A surface that mixes greasy side chains, charges and exposed backbone poses a difficult chemical problem, because a binder must cover the nonpolar patches without stranding the polar groups between them. The site considered here, on molybdenum cofactor guanylyltransferase from Oceanospirillum, presented such a mixture to a nanobody. None of the binders was made or assayed, and both structures and binding effects were computed. Residues were numbered sequentially along each chain, not by an antibody scheme, so any number above 118 belongs to the target.

Target sequence: MSKQLNTIRPSEVTAVILAGGQGQRMGGQDKGWVSFNGRPMIHHVLSQVSPQVNHVLINANRSQKEYQSLGCDVVEDIEQGYHGPLMGMLTGLVSAKTDWVLFVPCDIPLLPEDIVQKLAAAIVDHGADIAVVHDGERLQPVISLMHRSLLPSLQEWLAAGKRKIDRWYMQHRMVVVRFDGSSDDFINLNTLQDVQALEQRL

Starting nanobody, the first baseline: EVQLVESGGGLVQPGRSLTLSCAASGFEFELYPMGWYRQAPGKQRELVAAIVDRFTDYADSVKGRFTISRDNAKNSIYLQMNSLRPEDTALYYCAAGIFGLGGGFDYWGQGTQVTVSS

Predicted starting complex, target first:
Amino acid sequence: MSKQLNTIRPSEVTAVILAGGQGQRMGGQDKGWVSFNGRPMIHHVLSQVSPQVNHVLINANRSQKEYQSLGCDVVEDIEQGYHGPLMGMLTGLVSAKTDWVLFVPCDIPLLPEDIVQKLAAAIVDHGADIAVVHDGERLQPVISLMHRSLLPSLQEWLAAGKRKIDRWYMQHRMVVVRFDGSSDDFINLNTLQDVQALEQRL
Amino acid sequence: EVQLVESGGGLVQPGRSLTLSCAASGFEFELYPMGWYRQAPGKQRELVAAIVDRFTDYADSVKGRFTISRDNAKNSIYLQMNSLRPEDTALYYCAAGIFGLGGGFDYWGQGTQVTVSS
Repeated sequence: MSKQLNTIRPSEVTAVILAGGQGQRMGGQDKGWVSFNGRPMIHHVLSQVSPQVNHVLINANRSQKEYQSLGCDVVEDIEQGYHGPLMGMLTGLVSAKTDWVLFVPCDIPLLPEDIVQKLAAAIVDHGADIAVVHDGERLQPVISLMHRSLLPSLQEWLAAGKRKIDRWYMQHRMVVVRFDGSSDDFINLNTLQDVQALEQRL
Repeated sequence: EVQLVESGGGLVQPGRSLTLSCAASGFEFELYPMGWYRQAPGKQRELVAAIVDRFTDYADSVKGRFTISRDNAKNSIYLQMNSLRPEDTALYYCAAGIFGLGGGFDYWGQGTQVTVSS
């Protein structure tokens, strides 16, 4: 007997696009607004993610008005100072109104159209609280789907001065989900050279 | 069928070293969190070390003395145990599954005994 009927439906998922870290600048510009194939990077990420979820939040500490012009709610980090990606994730867990929260960075413009479906299926199949992407070569810790009930655990982790996302995941029921598609699906664009190189290959 | 087979336990003197091995089969080894637990007589089973992909974590009592490693080509994890103490005496279990450090793993080996005494 299955222990619960359960698919995780798009109506139960909020996506949080992480655009707020110090590593989110490129060439004097917020990474989300750097052009890739004629459109800002944030447009690529949003177009891939929006059809898969109920609601999208953008976590950003700069360019808030520009992000708001996309019609998305924009949330700043709850606490000032840097805690790596976990502070943006904490902010997302606090702000989301759905039970499940997807985290994605703003610098992966070629995200798969089925990322939520695959992560959600793995959660259900394994009874997990967290599904994390593996891109075929390595774990992508910032790209994950997790239950909002993890919020108190993340609060305690950060209050204890801990900052390692992988170690936090290892405190919980996590499953790793491998994506076997194009090697470019999870490519991060960290420099203008990275952007140009990928544009030339496409 | 998932199988986890530990080896490398034994009797050693305090201060010496020992390497435990765990051979895994029956699942996509590279994707699963794995770890080592131990259970001393009369005590609860406790996590010693865990590994997910390249990331590792350790119980405070073994940090700096024990190292977990993973060899995907051999579908194996290892526990290098240096500077062994009598309190490290325990039955050591290999574990694999979807749980992290805060919960139990789905699959367990039979265990291998480590005894540290002079």

When P33->V + I98->R was applied to the binder, predicted binding went up. In CDR3, I98 had rested against target H126 and V175 and paired its backbone with M174, whereas R98 hydrogen-bonded to the backbone of V176. Binder F99 took over the packing, and G100 shifted its backbone bond from H172 to M174. Position 33, in CDR1, only grazed the target before and after. The CDR3 rearrangement was a plausible cause, although neither mutation was isolated, and both entered the baseline.

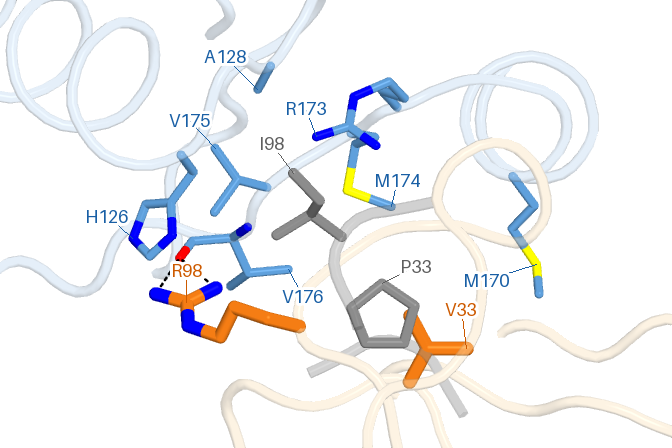
P33->V + I98->R near target H126, M170, M174 and V176, with old side chains gray, new ones orange and target residues blue. In every panel, a dashed line is a polar contact in that particular model; the description keeps to bonds found in a majority of the models.

According to the calculation, R54->K + G103->A appeared to compromise binding. In CDR2, R54 had lain against target R138 despite their like charges, while K54 held no stable contact. In CDR3, A103 packed against R173, which glycine had only brushed. Lost arginine packing or reduced loop flexibility may have been responsible, and the pair was dropped.

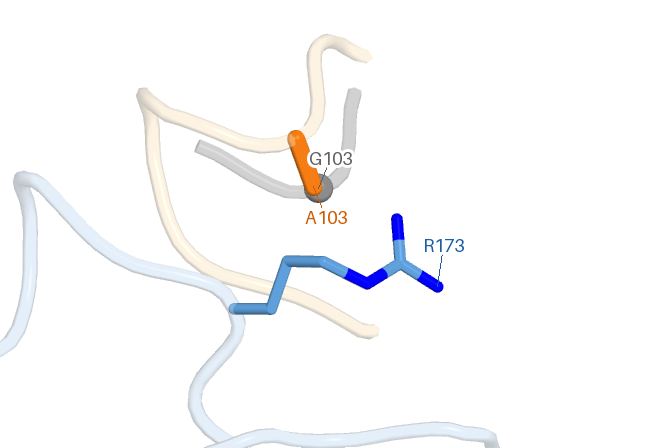
G103->A beside target R173.

The predicted change in binding for E28->D + R98->T was a decrease. The shorter CDR1 acid kept its salt bridge to target R178. T98 packed against H126 but lacked the bond to V176, and binder F99 left V175. Threonine was probably too short to stand in for arginine, though the two effects could not be separated. The baseline stood.

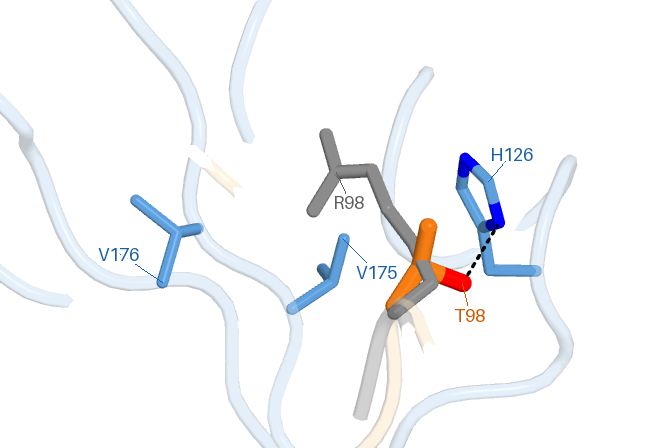
R98->T with target H126, V175 and V176.

Bearing E30->I + V52->I, the binder was predicted to hold the target more strongly. In CDR1, position 30 traded a salt bridge to target R178 for packing against H134 and R178. In CDR2, V52 had touched L139 and M170, while the larger I52 met M170, M174 and V176. Binder R54 and G102 also gained hydrogen bonds to the backbones of L139 and M170, respectively. Fuller nonpolar coverage offered a likely explanation, and both mutations were kept.

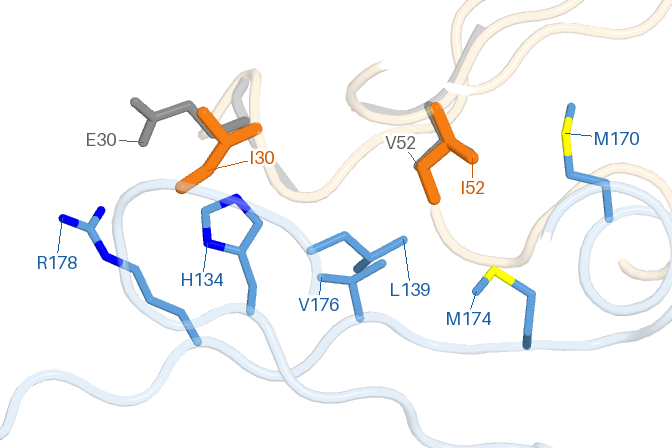
E30->I + V52->I among target H134, M170, M174, V176 and R178.

Set against this baseline, D53->W underperformed by a wide predicted margin. The CDR2 aspartate had fitted against target R138 and L139 and hydrogen-bonded to the L139 backbone. The tryptophan could not be placed reliably, so a poor fit for its bulky ring remained a conjecture. It was discarded.

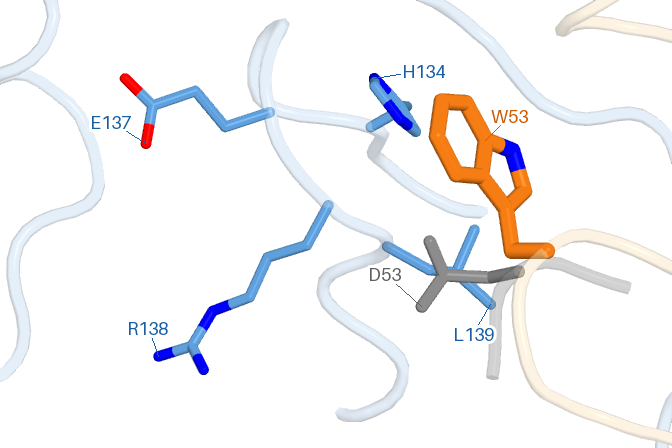
D53->W near target H134, E137, R138 and L139.

I read L31->M + R98->N as a large loss for modelled binding. In CDR1, methionine touched target V176 as leucine had. N98 bonded to H126 and packed against H126 and V175 but gave up the V176 backbone. Binder R54 and G102 lost their recently gained hydrogen bonds, and F99 left V175. The disruption thus seemed to spread across the interface, and neither mutation was retained.

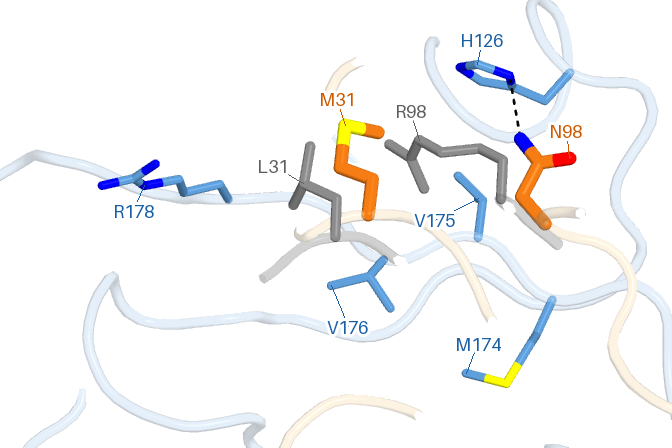
L31->M + R98->N with target H126, V175, V176 and R178.

With T56->A applied, computed binding rose. Both side chains at this CDR2 position only skimmed target R167. Nearby, binder D57 settled against R167, and I52 moved from V176 to L139. Any benefit of the smaller residue was therefore probably indirect. A56 joined the baseline.

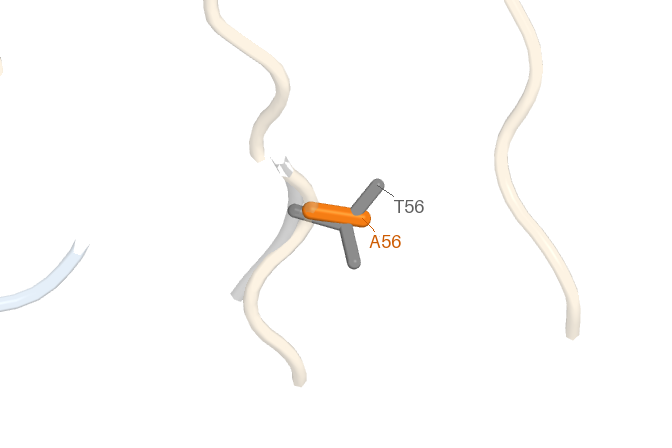
T56->A, with no target residue near enough to be drawn.

In the predictions, I30->H + G103->D appeared to compromise binding severely. H30 preserved the packing against target H134 and R178 and added a hydrogen bond to R178. D103 formed a salt bridge with R173, which glycine had scarcely reached. These apparent gains did not explain the result, although stripping water from polar groups can cost more than their new bonds repay. The mutant was set aside.

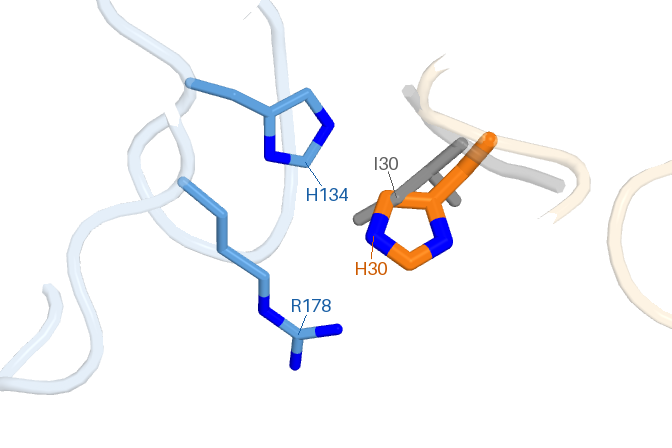
I30->H beside target H134 and R178.

For D53->Q, the computed change was a large decrease in binding. Glutamine still touched target L139 but lost its backbone bond and the contact with R138, while binder I52 and F55 both left L139. Together with the tryptophan mutant, this suggested that a short acid suited the target loop and its nearby arginine. D53 stayed.

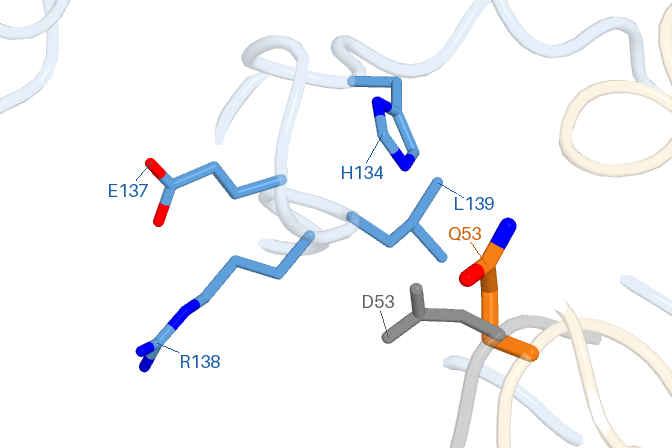
D53->Q with target H134, E137, R138 and L139.

Carrying F55->L, the binder was expected to bind less strongly. The CDR2 ring had spanned target L139, P141 and D166, whereas leucine reached only D166. Binder I52 shifted from L139 to V176, and A56 and G100 gained hydrogen bonds through their backbones. These mixed changes left the cause uncertain, and phenylalanine was retained.

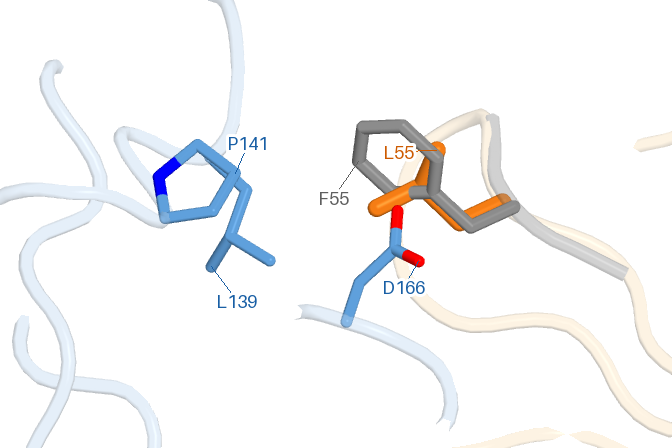
F55->L near target L139, P141 and D166.

Compared with the baseline, F99->L performed better in predicted binding. In CDR3, F99 had contacted target H126, R173 and V175 and paired with the M174 backbone, while L99 lay against H126 and A128. Binder R98 gained packing on H126, D57 bonded to Q171, and I52 exchanged M174 for V176. The smaller side chain may have let its neighbours seat better, and it was carried forward.

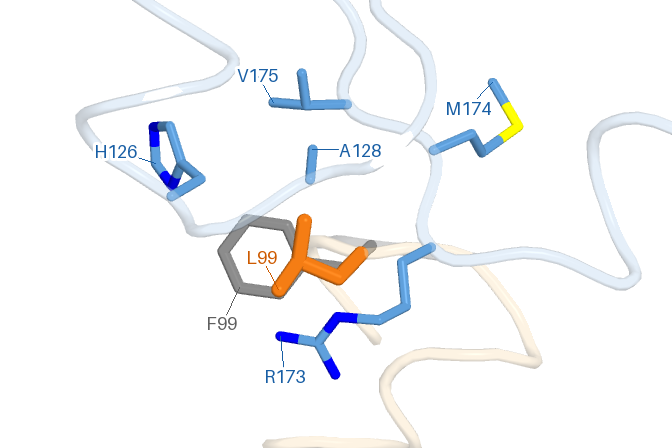
F99->L among target H126, A128, R173, M174 and V175.

In my reading, V33->L + G100->Y was a heavy loss for predicted binding. V33 had come to rest on target M170, but leucine found no lasting contact. Y100 packed against M170 in place of glycine's backbone bond to M174, and binder L101 and G102 lost their backbone bonds to M170 and H172. Tyrosine may have pried CDR3 away, although L33 could have contributed. Both were rejected.

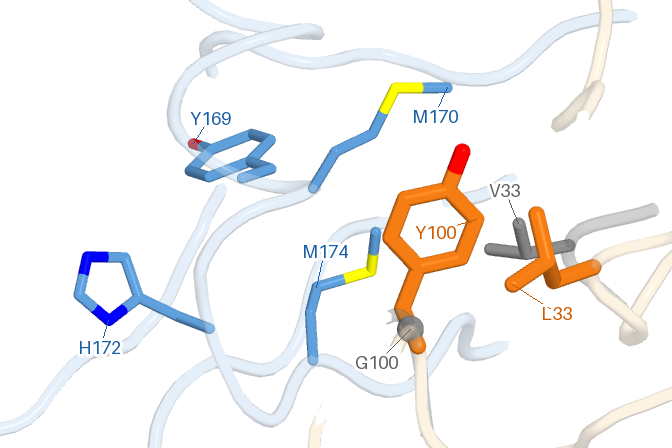
V33->L + G100->Y with target Y169, M170, H172 and M174.

When D57->Y was introduced, modelled binding stayed about flat. The CDR2 aspartate's hydrogen bond to target Q171 gave way to a glancing contact with M170, suggesting that the bond was dispensable. The baseline kept D57.

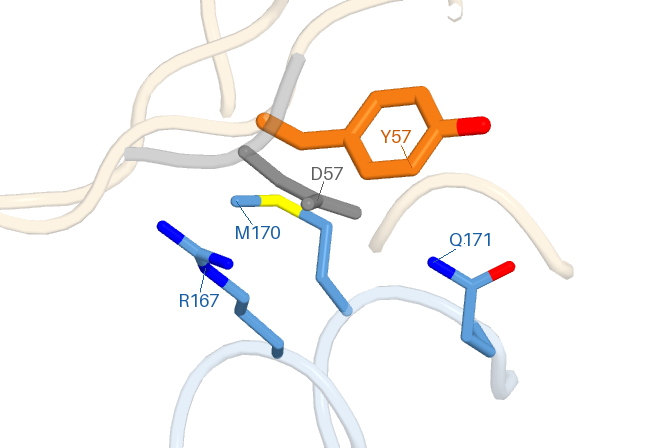
D57->Y near target R167, M170 and Q171.

By the calculation, F55->K appeared roughly neutral. Lysine kept target D166 but lost L139 and P141, and binder I52 left V176. Leucine had lost the same ring contacts and fared worse on an earlier baseline, so those contacts alone could not explain both outcomes. A positive charge near D166 may have compensated, though no salt bridge was seen. F55 remained.

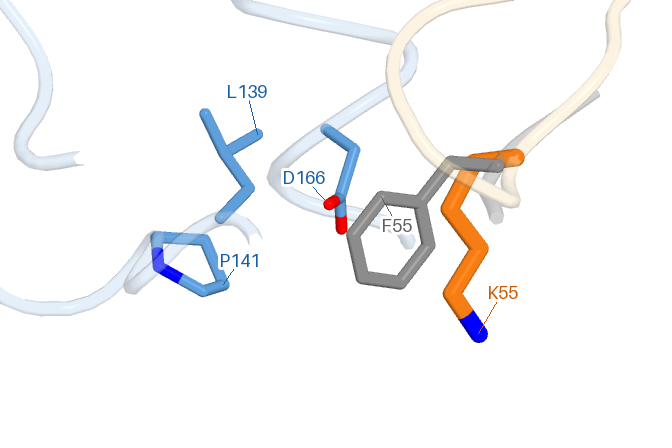
F55->K beside target L139, P141 and D166.

The expected change for I52->L + G100->P was a decrease in binding. L52 kept target M170 and exchanged V176 for L139 and M174. Proline, which has no amide hydrogen to donate, packed against M174 without glycine's backbone bond, and the bonds from binder G102 to H172 and D57 to Q171 also disappeared. Disturbed backbone pairing was again a plausible but unisolated cause, and the pair was dropped.

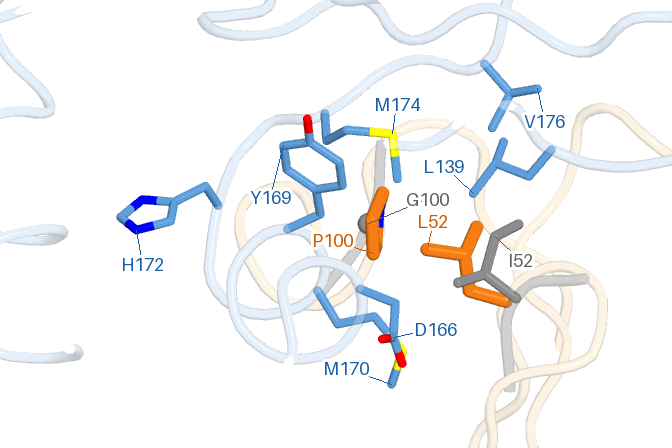
I52->L + G100->P among target L139, M170, H172, M174 and V176.

Bearing L31->V + I51->N, the binder had essentially unchanged predicted affinity. Valine preserved leucine's contact with target V176, and position 51, in CDR2, stayed at the fringe of M170. Little changed at the interface, and neither mutation was adopted.

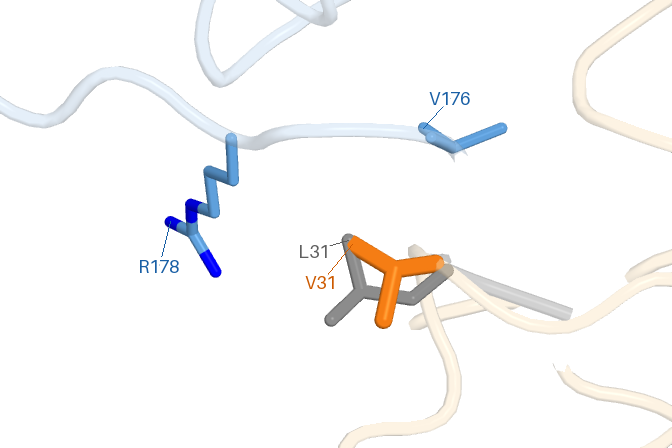
L31->V with target V176 and R178.

Ranked against the baseline, G102->A roughly matched it in computed binding. This CDR3 position exchanged a backbone bond with target H172 for packing against H172 and R173, perhaps an even trade. Glycine was kept.

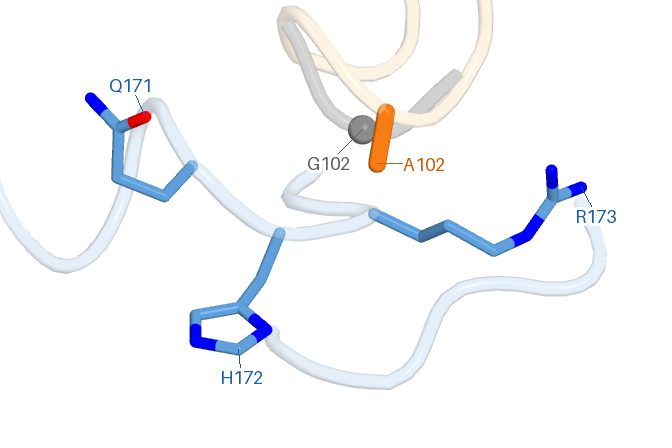
G102->A near target Q171, H172 and R173.

The best design therefore carried E30->I + P33->V + V52->I + T56->A + I98->R + F99->L. Its predicted binding was far better than that of the starting nanobody, and its interface was modelled with confidence.

Final sequence: EVQLVESGGGLVQPGRSLTLSCAASGFEFILYVMGWYRQAPGKQRELVAAIIDRFADYADSVKGRFTISRDNAKNSIYLQMNSLRPEDTALYYCAAGRLGLGGGFDYWGQGTQVTVSS

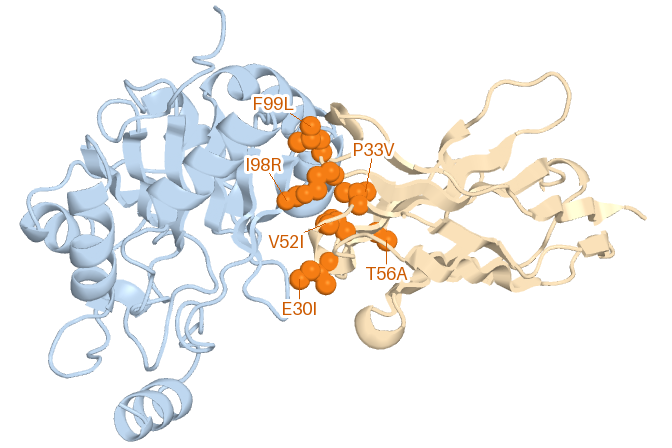
The whole final complex, with the target pale blue, the binder pale orange and side chains that differ from the start as orange spheres.

Overall, the predictions favored aliphatic binder side chains over the target's nonpolar surfaces: I30 on H134 and R178, V33 on M170, I52 on M170 and V176, and L99 on H126 and A128, with a small residue at 56. Of these, only L99 and A56 were assessed singly. The predictions also favored hydrogen bonds to the target backbone, most clearly from a short acid at 53 to L139 and, on the evidence of paired mutations, from a long arginine at 98 to V176 and from the backbone of G100 and L101 to M174 and M170. Binder positions 31, 51, 57 and 102 tolerated some change, and 55 accepted lysine but not leucine. The changes to avoid were a larger, neutral residue at 53 and, less certainly, a shorter one at 98 or a bulky or rigid one at 100. An added salt bridge or side-chain hydrogen bond was no assurance of better predicted binding.